The target is a bacterial TfoX N-terminal domain-containing protein.

Target sequence: MAFDHQLAERVRECLHRVAGALPDEKRMFGGLCFMIAGNMCCGILGDDLIARVGPGAYSALLAEPGAAEMDFTGRPMKGMIMVDAAVLAEEDALQQWLSRCLDFVMTLPPK

Starting antibody Fv, with heavy (HC) and light (LC) chains each numbered sequentially: VH: QVQLVQSGAEVKKPGASVKVSCKAFGYTFTDHFMHWVRQAPGQGLEWVGWIDPEDGNTNYAQKFQGRVTMTRDTSISTAYMELSRLRSDDTAVYYCARVNQKYESYDIWGQGTMVTVSS VL: DIQMTQSPSSVSASVGDRVTIACRASESELAMNNWYQQRPGKAPQLLIYSLSKLHSGVPSRFSGSGSGTDFTLTINSLQPEDFATYYCQQASFDGYTFGGGTKLEIK

The predicted pose of the binder on its target:
């Protein structure tokens, strides 16, 4: 399984601009994950964005266009949403999803 | 048939280096990460690191950072693990294992390469 | 990094018995839990992946389950070929870790 390198560059650029620092990147589960202070912020699996929005926002954001549940670990991954590449074509849509991820990850203590 | 075939046993002195090879058969070498896992005699399994054979990107366990180098040659479908500054507690069987990247599961293992470090 | 405990370290059981092996791992944002069987003198072999899915060719007497940070391997109706050492494994952003192993001896 691979990940979309053009989407990765778009995510990298947006996170750098908004977060003020280059996030660490980890390759895992056949994708690419972006880490902020040791915590997963978001990732890319195939063409799709994996958005870590946290348990509080999960249910509401799951109703957004292109949003879907993740359960490939054999159990529910509450607080994580898979976002269809089709809804991320516009830069404003991508930035909105990444802002949601940043809103959550910034609440976590550094690791 | 899908299989991984490793190089033969090695005997090394402390301070030396060893390079173990792992040749892949029966699948597209660049479609799967290759992991290395070792097992000291009578002991459990210990993850050493992985390499993405497509672009050569690697990730090493903290314990081995600075002493291990993983490489590959895609023209012969072969992965390599080199461990330097060997010491007696590096004595182990070293396995290569193909990973199903979605599940991070090791679905094909090499036969293992015994590396013995003795003075 | 990932802290992984596996219990028991060894167990003796009879053919036909039910055996349960447990692992506990530190919590992680995204974690994959797998099980391996290693027969004496052989490389490990994948047994269960993604918590509960049987690898191709693995008999249905093996099962996996889990809740929270705890996960188990169960062998129903133990067979002579099941004597081996069993390892749990977790992969997460905190690393790749194996449990300490459970040596299963059949009497």
């Amino acid at each position: 399984m691979a990940f979309d390198h053009q989407l990765a560059e778009r995510v990298r650029e947006c996170l750098h601009r908004v977060a003020g620092a280059l996030p660490d990147e980890k390759r895992m589960f056949g994708g690419l994950c972006f880490m902020i202070a040791g915590n997963m912020c978001c990732g890319i699996l195939g063409d799709d964005l994996i958005a870590r929005v946290g348990p509080g926002a999960y249910s509401a954001l799951l109703a957004e266009p292109g949003a879907a549940e993740m359960d490939f670990t054999g159990r529910p991954m509450k607080g994580m949403i898979m976002v269809d590449a089709a809804v991320l074509a516009e830069e404003d849509a991508l930035q909105q999803w990444l802002s949601r991820c940043l809103d959550f990850v910034m609440t976590l203590p550094p690791k | 048939q899908v299989q991984l075939v490793q190089s033969g046993a090695e005997v090394k002195k402390p301070g030396a280096s060893v390079k173990v090879s792992c040749k892949a058969f029966g699948y597209t070498f660049t479609d799967h990460f290759m992991h290395w896992v070792r097992q000291a005699p009578g002991q459990g399994l210990e993850w050493v690191g992985w390499i993405d054979p497509e672009d050569g990107n690697t990730n090493y366990a903290q314990k081995f950072q600075g002493r291990v180098t993983m490489t590959r040659d895609t023209s012969i479908s072969t992965a390599y693990m080199e461990l330097s500054r060997l010491r007696s507690d590096d004595t182990a069987v070293y396995y290569c294992a193909r990973v199903n990247q979605k599940y991070e599961s090791y679905d094909i293992w090499g036969q293992g390469t015994m590396v013995t470090v003795s003075s | 990094d990932i802290q992984m405990t596996q219990s028991p370290s060894s167990v003796s059981a009879s053919v036909g018995d039910r055996v349960t092996i447990a692992c506990r791992a530190s919590e992680s944002e995204l974690a994959m839990n797998n099980w391996y069987q290693q027969r004496p003198g052989k490389a490990p072999q994948l047994l269960i992946y993604s918590l509960s899915k049987l690898h191709s060719g693995v008999p249905s007497r093996f099962s996996g389950s889990g809740s929270g940070t705890d996960f188990t391997l169960t062998i129903n109706s133990l067979q002579p070929e099941d004597f081996a050492t069993y390892y749990c494994q977790q992969a997460s952003f905190d690393g790749y870790t194996f449990g300490g192993g459970t040596k299963l001896e059949i009497k």

All structures and binding effects described here are computed, not measured.

## Trial 1: HC 55, 101 and 102

The edits are HC Asp55 to Asn, Gln101 to Tyr and Lys102 to Arg. Originally, Asp55 forms a salt bridge with target Arg27, Gln101 shares a backbone hydrogen bond with target Gly30, and Lys102 only grazes the surface. With these edits, predicted binding is about unchanged. HC Tyr101 adds contacts with target Arg27 and Gly31, perhaps offsetting the salt bridges lost at HC 52 and 55.

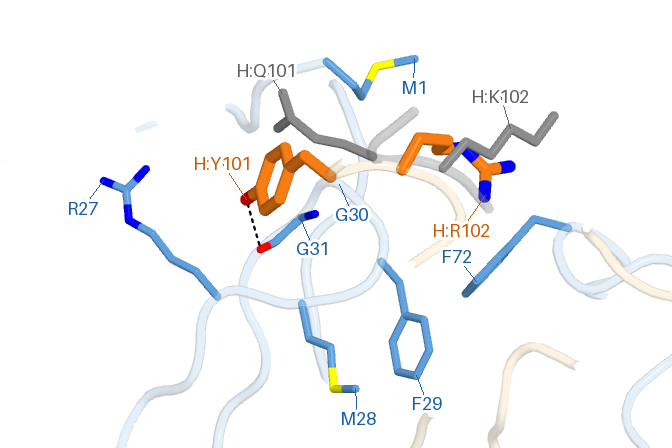
HC Gln101 to Tyr and Lys102 to Arg near target Arg27 and Gly30, with old side chains gray, new ones orange and target residues blue. Each close-up shows one of several predicted models, with close polar atoms joined by dashes; the text follows the consensus of the predictions, so the two can differ.

## Trial 2: HC 104

HC Glu104 to Arg replaces a CDR-H3 residue that lies against target Met28 and Phe29 and hydrogen-bonds to the latter's backbone. Predicted affinity is far lower than for the starting design. No reliable binding pose emerges, plausibly because arginine cannot take over glutamate's role as a hydrogen-bond acceptor.

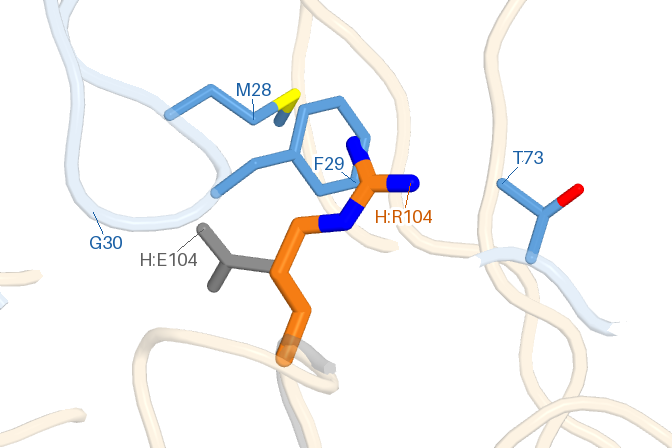
HC Glu104 to Arg, superimposed on the earlier pose beside target Met28 and Phe29.

## Trial 3: HC 101, LC 32 and 50

HC Gln101 to Asp accompanies LC Met32 to Glu and Ser50 to Ala. Met32 contacts target Phe29, Phe72 and Thr73, while Ser50 hydrogen-bonds to the target backbone at Phe72 and Gly74. The edits leave a roughly equal binder in the prediction. HC Asp101 keeps the backbone bond to target Gly30, and a new hydrogen bond from LC Glu32 to target Thr73 may compensate for losing the serine's bonds.

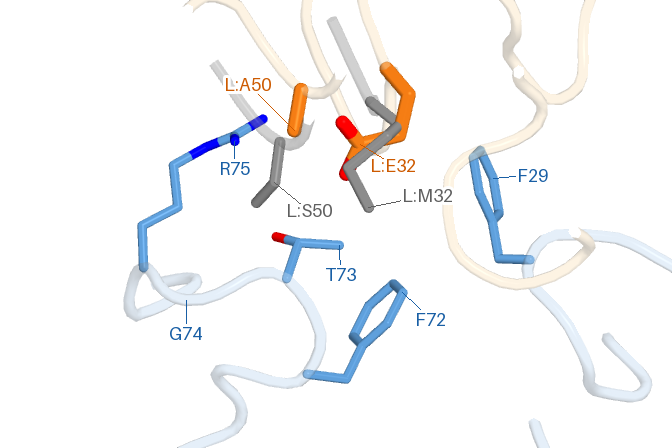
LC Met32 to Glu and Ser50 to Ala near target Phe72, Thr73 and Gly74.

## Trial 4: HC 104

HC Glu104 to Met changes the residue bonded to the backbone of target Phe29. Following this edit, the target is expected to be bound far more weakly, and the complex cannot be modelled confidently. Since a neutral replacement fares badly too, the missing carboxylate is a likelier cause than arginine's charge alone.

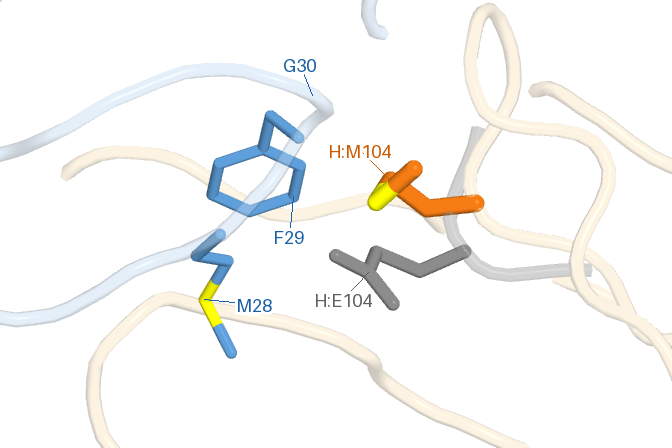
HC Glu104 to Met, overlaid on the earlier pose with target Met28, Phe29 and Gly30.

## Trial 5: HC 55, LC 51 and 96

HC Asp55 to Tyr joins LC Leu51 to Ser and Tyr96 to Leu. The old residues respectively pair with target Arg27, skim target residues 73–75 and rest on target Met28. If these edits were made, binding is predicted to suffer greatly. No dependable pose is available to explain this; losing the salt bridge or aromatic packing could contribute, but neither is isolated.

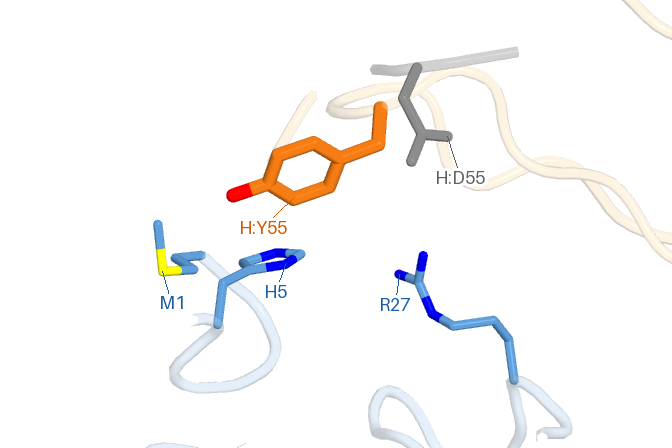
HC Asp55 to Tyr with target Met1, His5 and Arg27.

## Trial 6: HC 103

HC Tyr103 to Asp alters a residue in marginal contact with target Phe72. Computed affinity is similar to that of the best design so far. The aspartate finds no lasting partner, suggesting a peripheral position, although LC hydrogen bonds to target Phe72 and Arg75 disappear.

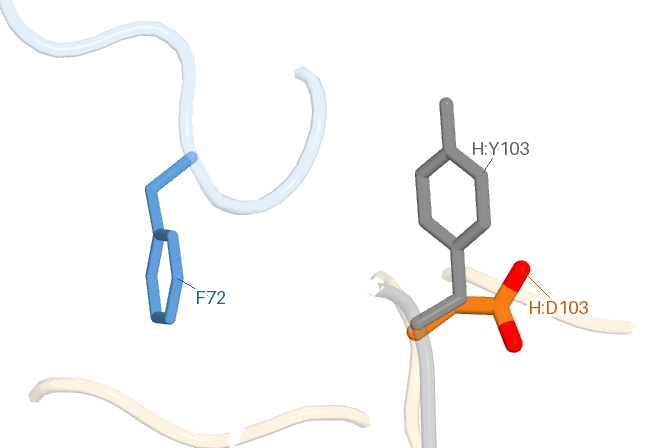
HC Tyr103 to Asp beside target Phe72.

## Trial 7: HC 102, LC 32 and 93

This trial combines HC Lys102 to Thr with LC Met32 to Lys and Phe93 to Gln. Both LC residues touch target Phe29, and Phe93, in CDR-L3, also covers target Met28, Cys33, Met35 and Met40. The edits leave a much weaker predicted binder with no trustworthy pose. Polar side chains probably suit this hydrophobic patch poorly, though the individual effects cannot be separated.

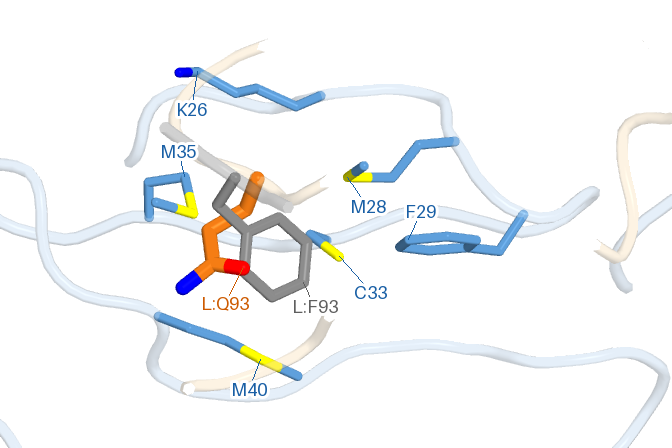
LC Phe93 to Gln among target Met28, Phe29, Cys33, Met35 and Met40.

## Trial 8: HC 102

HC Lys102 to Trp replaces a side chain that brushes target Phe29, Gly30 and Phe72. Following the edit, modelled binding is weaker. Tryptophan reaches target Met1 and Leu45, but this packing apparently does not repay the loss of a flexible, positively charged residue.

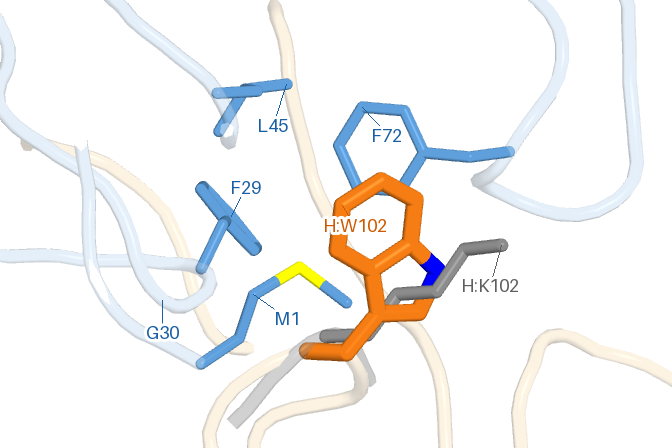
HC Lys102 to Trp with target Met1, Leu45 and Phe72.

## Trial 9: HC 33, LC 91 and 93

HC Phe33 to Trp comes with LC Ala91 to Met and Phe93 to Trp. Phe33 lies against target Arg27, Ala91 borders target Met28 and Phe29, and Phe93 occupies the hydrophobic patch. Were these edits made, binding would be expected to weaken. HC Trp33 gains contacts, but LC Trp93 retains only target Met28 and Met40, and the backbone bond to target Gly30 is lost. The combined bulk may disturb the fit.

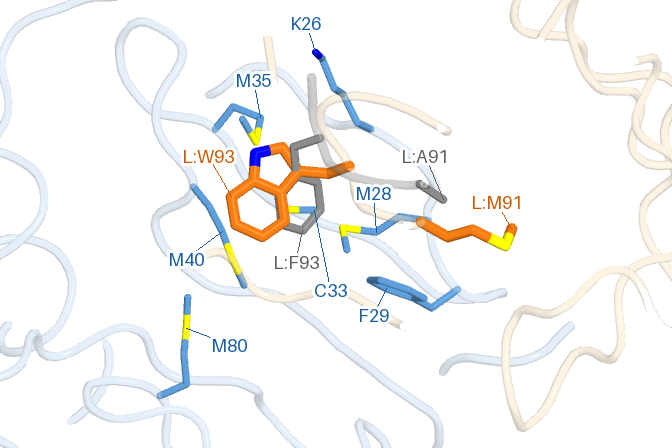
LC Phe93 to Trp and Ala91 to Met near target Met28, Phe29 and Met40.

## Trial 10: HC 57 and 102, LC 50

The edits are HC Asn57 to Tyr, HC Lys102 to Arg and LC Ser50 to Ala. Asn57 touches target Arg27, Lys102 has only glancing contacts, and Ser50 bonds to the target backbone. Predicted affinity is higher, and all three edits are carried forward into the new best design so far.

HC Tyr57 lies against target Arg27, while LC Ala50 makes no steady contact. HC Arg102 forms a salt bridge with target Asp71, rests on target Phe72 and hydrogen-bonds to both backbones. Its guanidinium group suits such a network and may explain the gain, but the edit is not isolated and makes none of these contacts in trial 1.

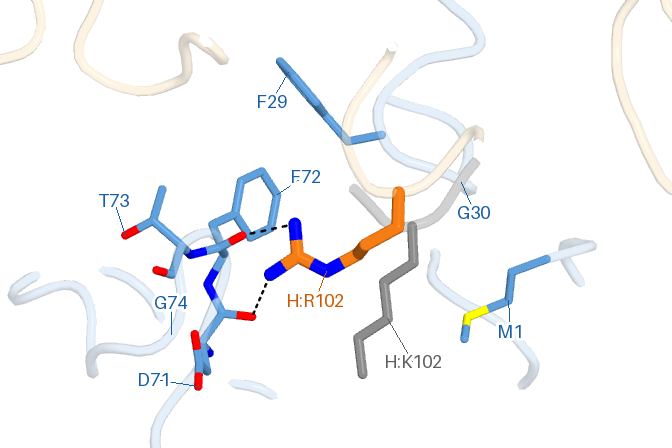
HC Lys102 to Arg with target Asp71 and Phe72.

## Trial 11: LC 92

LC Ser92 to Phe enlarges a residue at the edge of target Met28 and Phe29. The edit leaves a far weaker predicted binder than the best design so far. The ring gains no real packing, and HC Arg102 loses its hydrogen bonds to the target backbone, suggesting that bulk here shifts the wider interface.

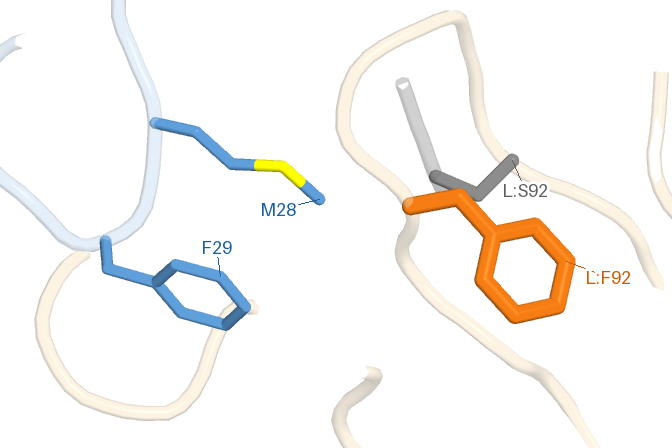
LC Ser92 to Phe beside target Met28 and Phe29.

## Trial 12: HC 57 and 99, LC 30

HC Tyr57 to Asp and Val99 to Leu accompany LC Leu30 to Phe. Tyr57 contacts target Arg27, Val99 has no stable target contact, and Leu30 now meets target Met40, Met77 and Met80. Following these edits, the target is expected to be bound about as well, and none is retained. HC Asp57 pairs with target Arg27 and LC Phe30 adds target Phe29 and Arg52, while HC Leu99 remains unengaged. Hydrogen bonds lost at target Phe72 and Lys26 may cancel these gains.

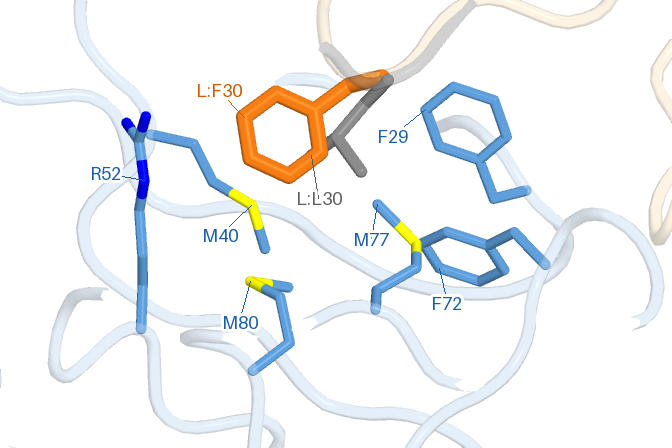
LC Leu30 to Phe with target Phe29, Met40, Arg52, Met77 and Met80.

## Trial 13: HC 57, 101 and 102

HC Tyr57 to Asp, Gln101 to Val and Arg102 to Tyr alter the partners of target Arg27, Gly30 and Asp71, respectively. With these edits made, predicted binding declines. Asp57 again forms its salt bridge and Val101 maintains backbone bonding, but Tyr102 offers only packing against target Leu45 and Phe72. Losing the arginine's polar network is a plausible cause, although HC Trp50 also leaves target Arg27.

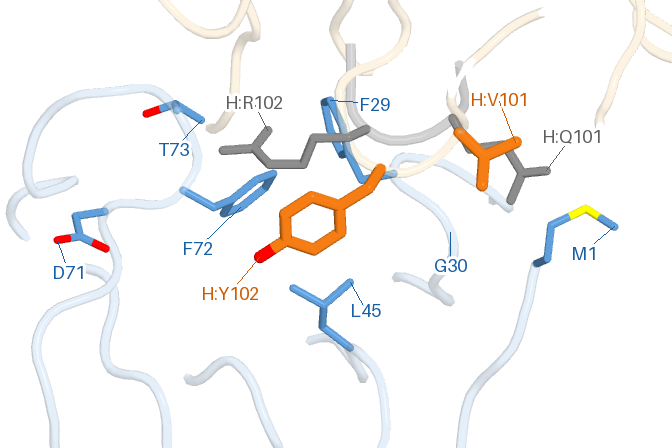
HC Arg102 to Tyr and Gln101 to Val near target Gly30, Leu45, Asp71 and Phe72.

## Trial 14: LC 91

LC Ala91 to Phe replaces a residue that scarcely reaches target Met28 and Phe29. Computed affinity is lower than for the best design so far. The ring contacts both residues, yet HC hydrogen bonds to target Gly30 and Asp71 vanish, so the added volume may displace CDR-H3.

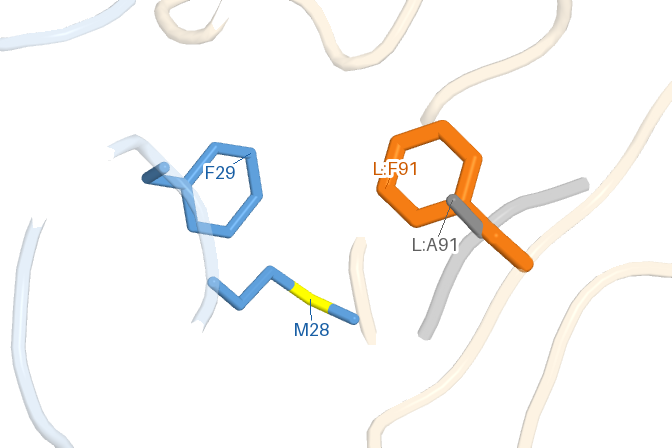
LC Ala91 to Phe beside target Met28 and Phe29.

## Trial 15: LC 30

LC Leu30 to Phe, now alone, changes the CDR-L1 residue facing target Met40, Met77 and Met80. It yields a stronger predicted binder and is kept. The ring retains these methionines and adds target Arg52, while LC Glu29 gains a salt bridge to target Lys111 and LC Met32 leaves target Thr73. An aromatic face probably complements the methionine-rich surface, a benefit that the HC edits of trial 12 seem to mask.

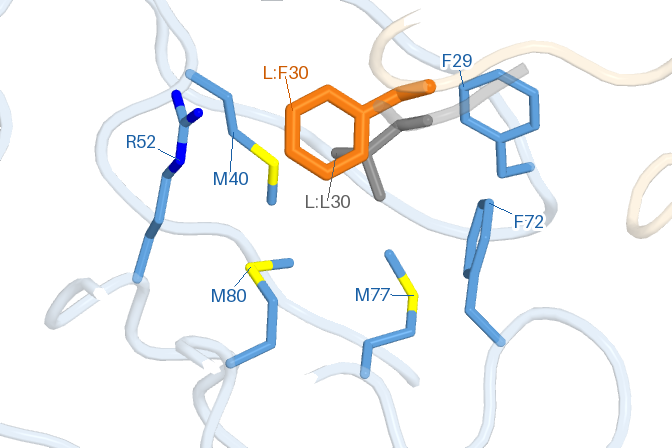
LC Leu30 to Phe among target Met40, Arg52, Met77 and Met80.

## What the target favors

The best design overall carries HC Asn57 to Tyr and Lys102 to Arg, with LC Leu30 to Phe and Ser50 to Ala. It is predicted to bind far better than the start, through a confidently modelled interface.

Final sequence: VH: QVQLVQSGAEVKKPGASVKVSCKAFGYTFTDHFMHWVRQAPGQGLEWVGWIDPEDGYTNYAQKFQGRVTMTRDTSISTAYMELSRLRSDDTAVYYCARVNQRYESYDIWGQGTMVTVSS VL: DIQMTQSPSSVSASVGDRVTIACRASESEFAMNNWYQQRPGKAPQLLIYALSKLHSGVPSRFSGSGSGTDFTLTINSLQPEDFATYYCQQASFDGYTFGGGTKLEIK

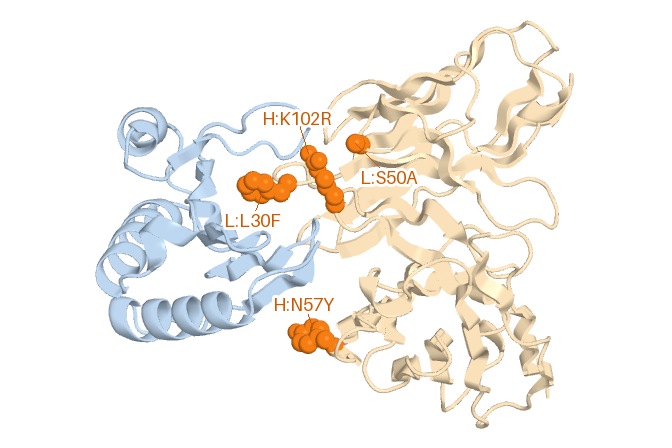
The final complex, with the target pale blue, the binder pale orange and side chains differing from the start as orange spheres.

The predictions favor hydrophobic cover for the target's methionines and phenylalanines, supplied by LC Phe30 and Phe93 with support from LC Met32 and Tyr96. In CDR-H3, they favor glutamate at HC 104 for the backbone of target Phe29 and, less certainly, arginine at HC 102 for target Asp71. Target Arg27 is met by the acids HC Asp52 and Asp55 and the aromatics HC Phe33, Trp50 and Tyr57. HC 101, which bonds through its backbone, appears more permissive, as do HC 103 and LC 50.

The predictions disfavor replacing HC Glu104, placing tryptophan at HC 102, or putting large rings at LC 91 and 92. Combined edits also argue against polar or larger replacements for LC Phe93. Extra packing seems to help mainly where it leaves the existing hydrogen bonds intact.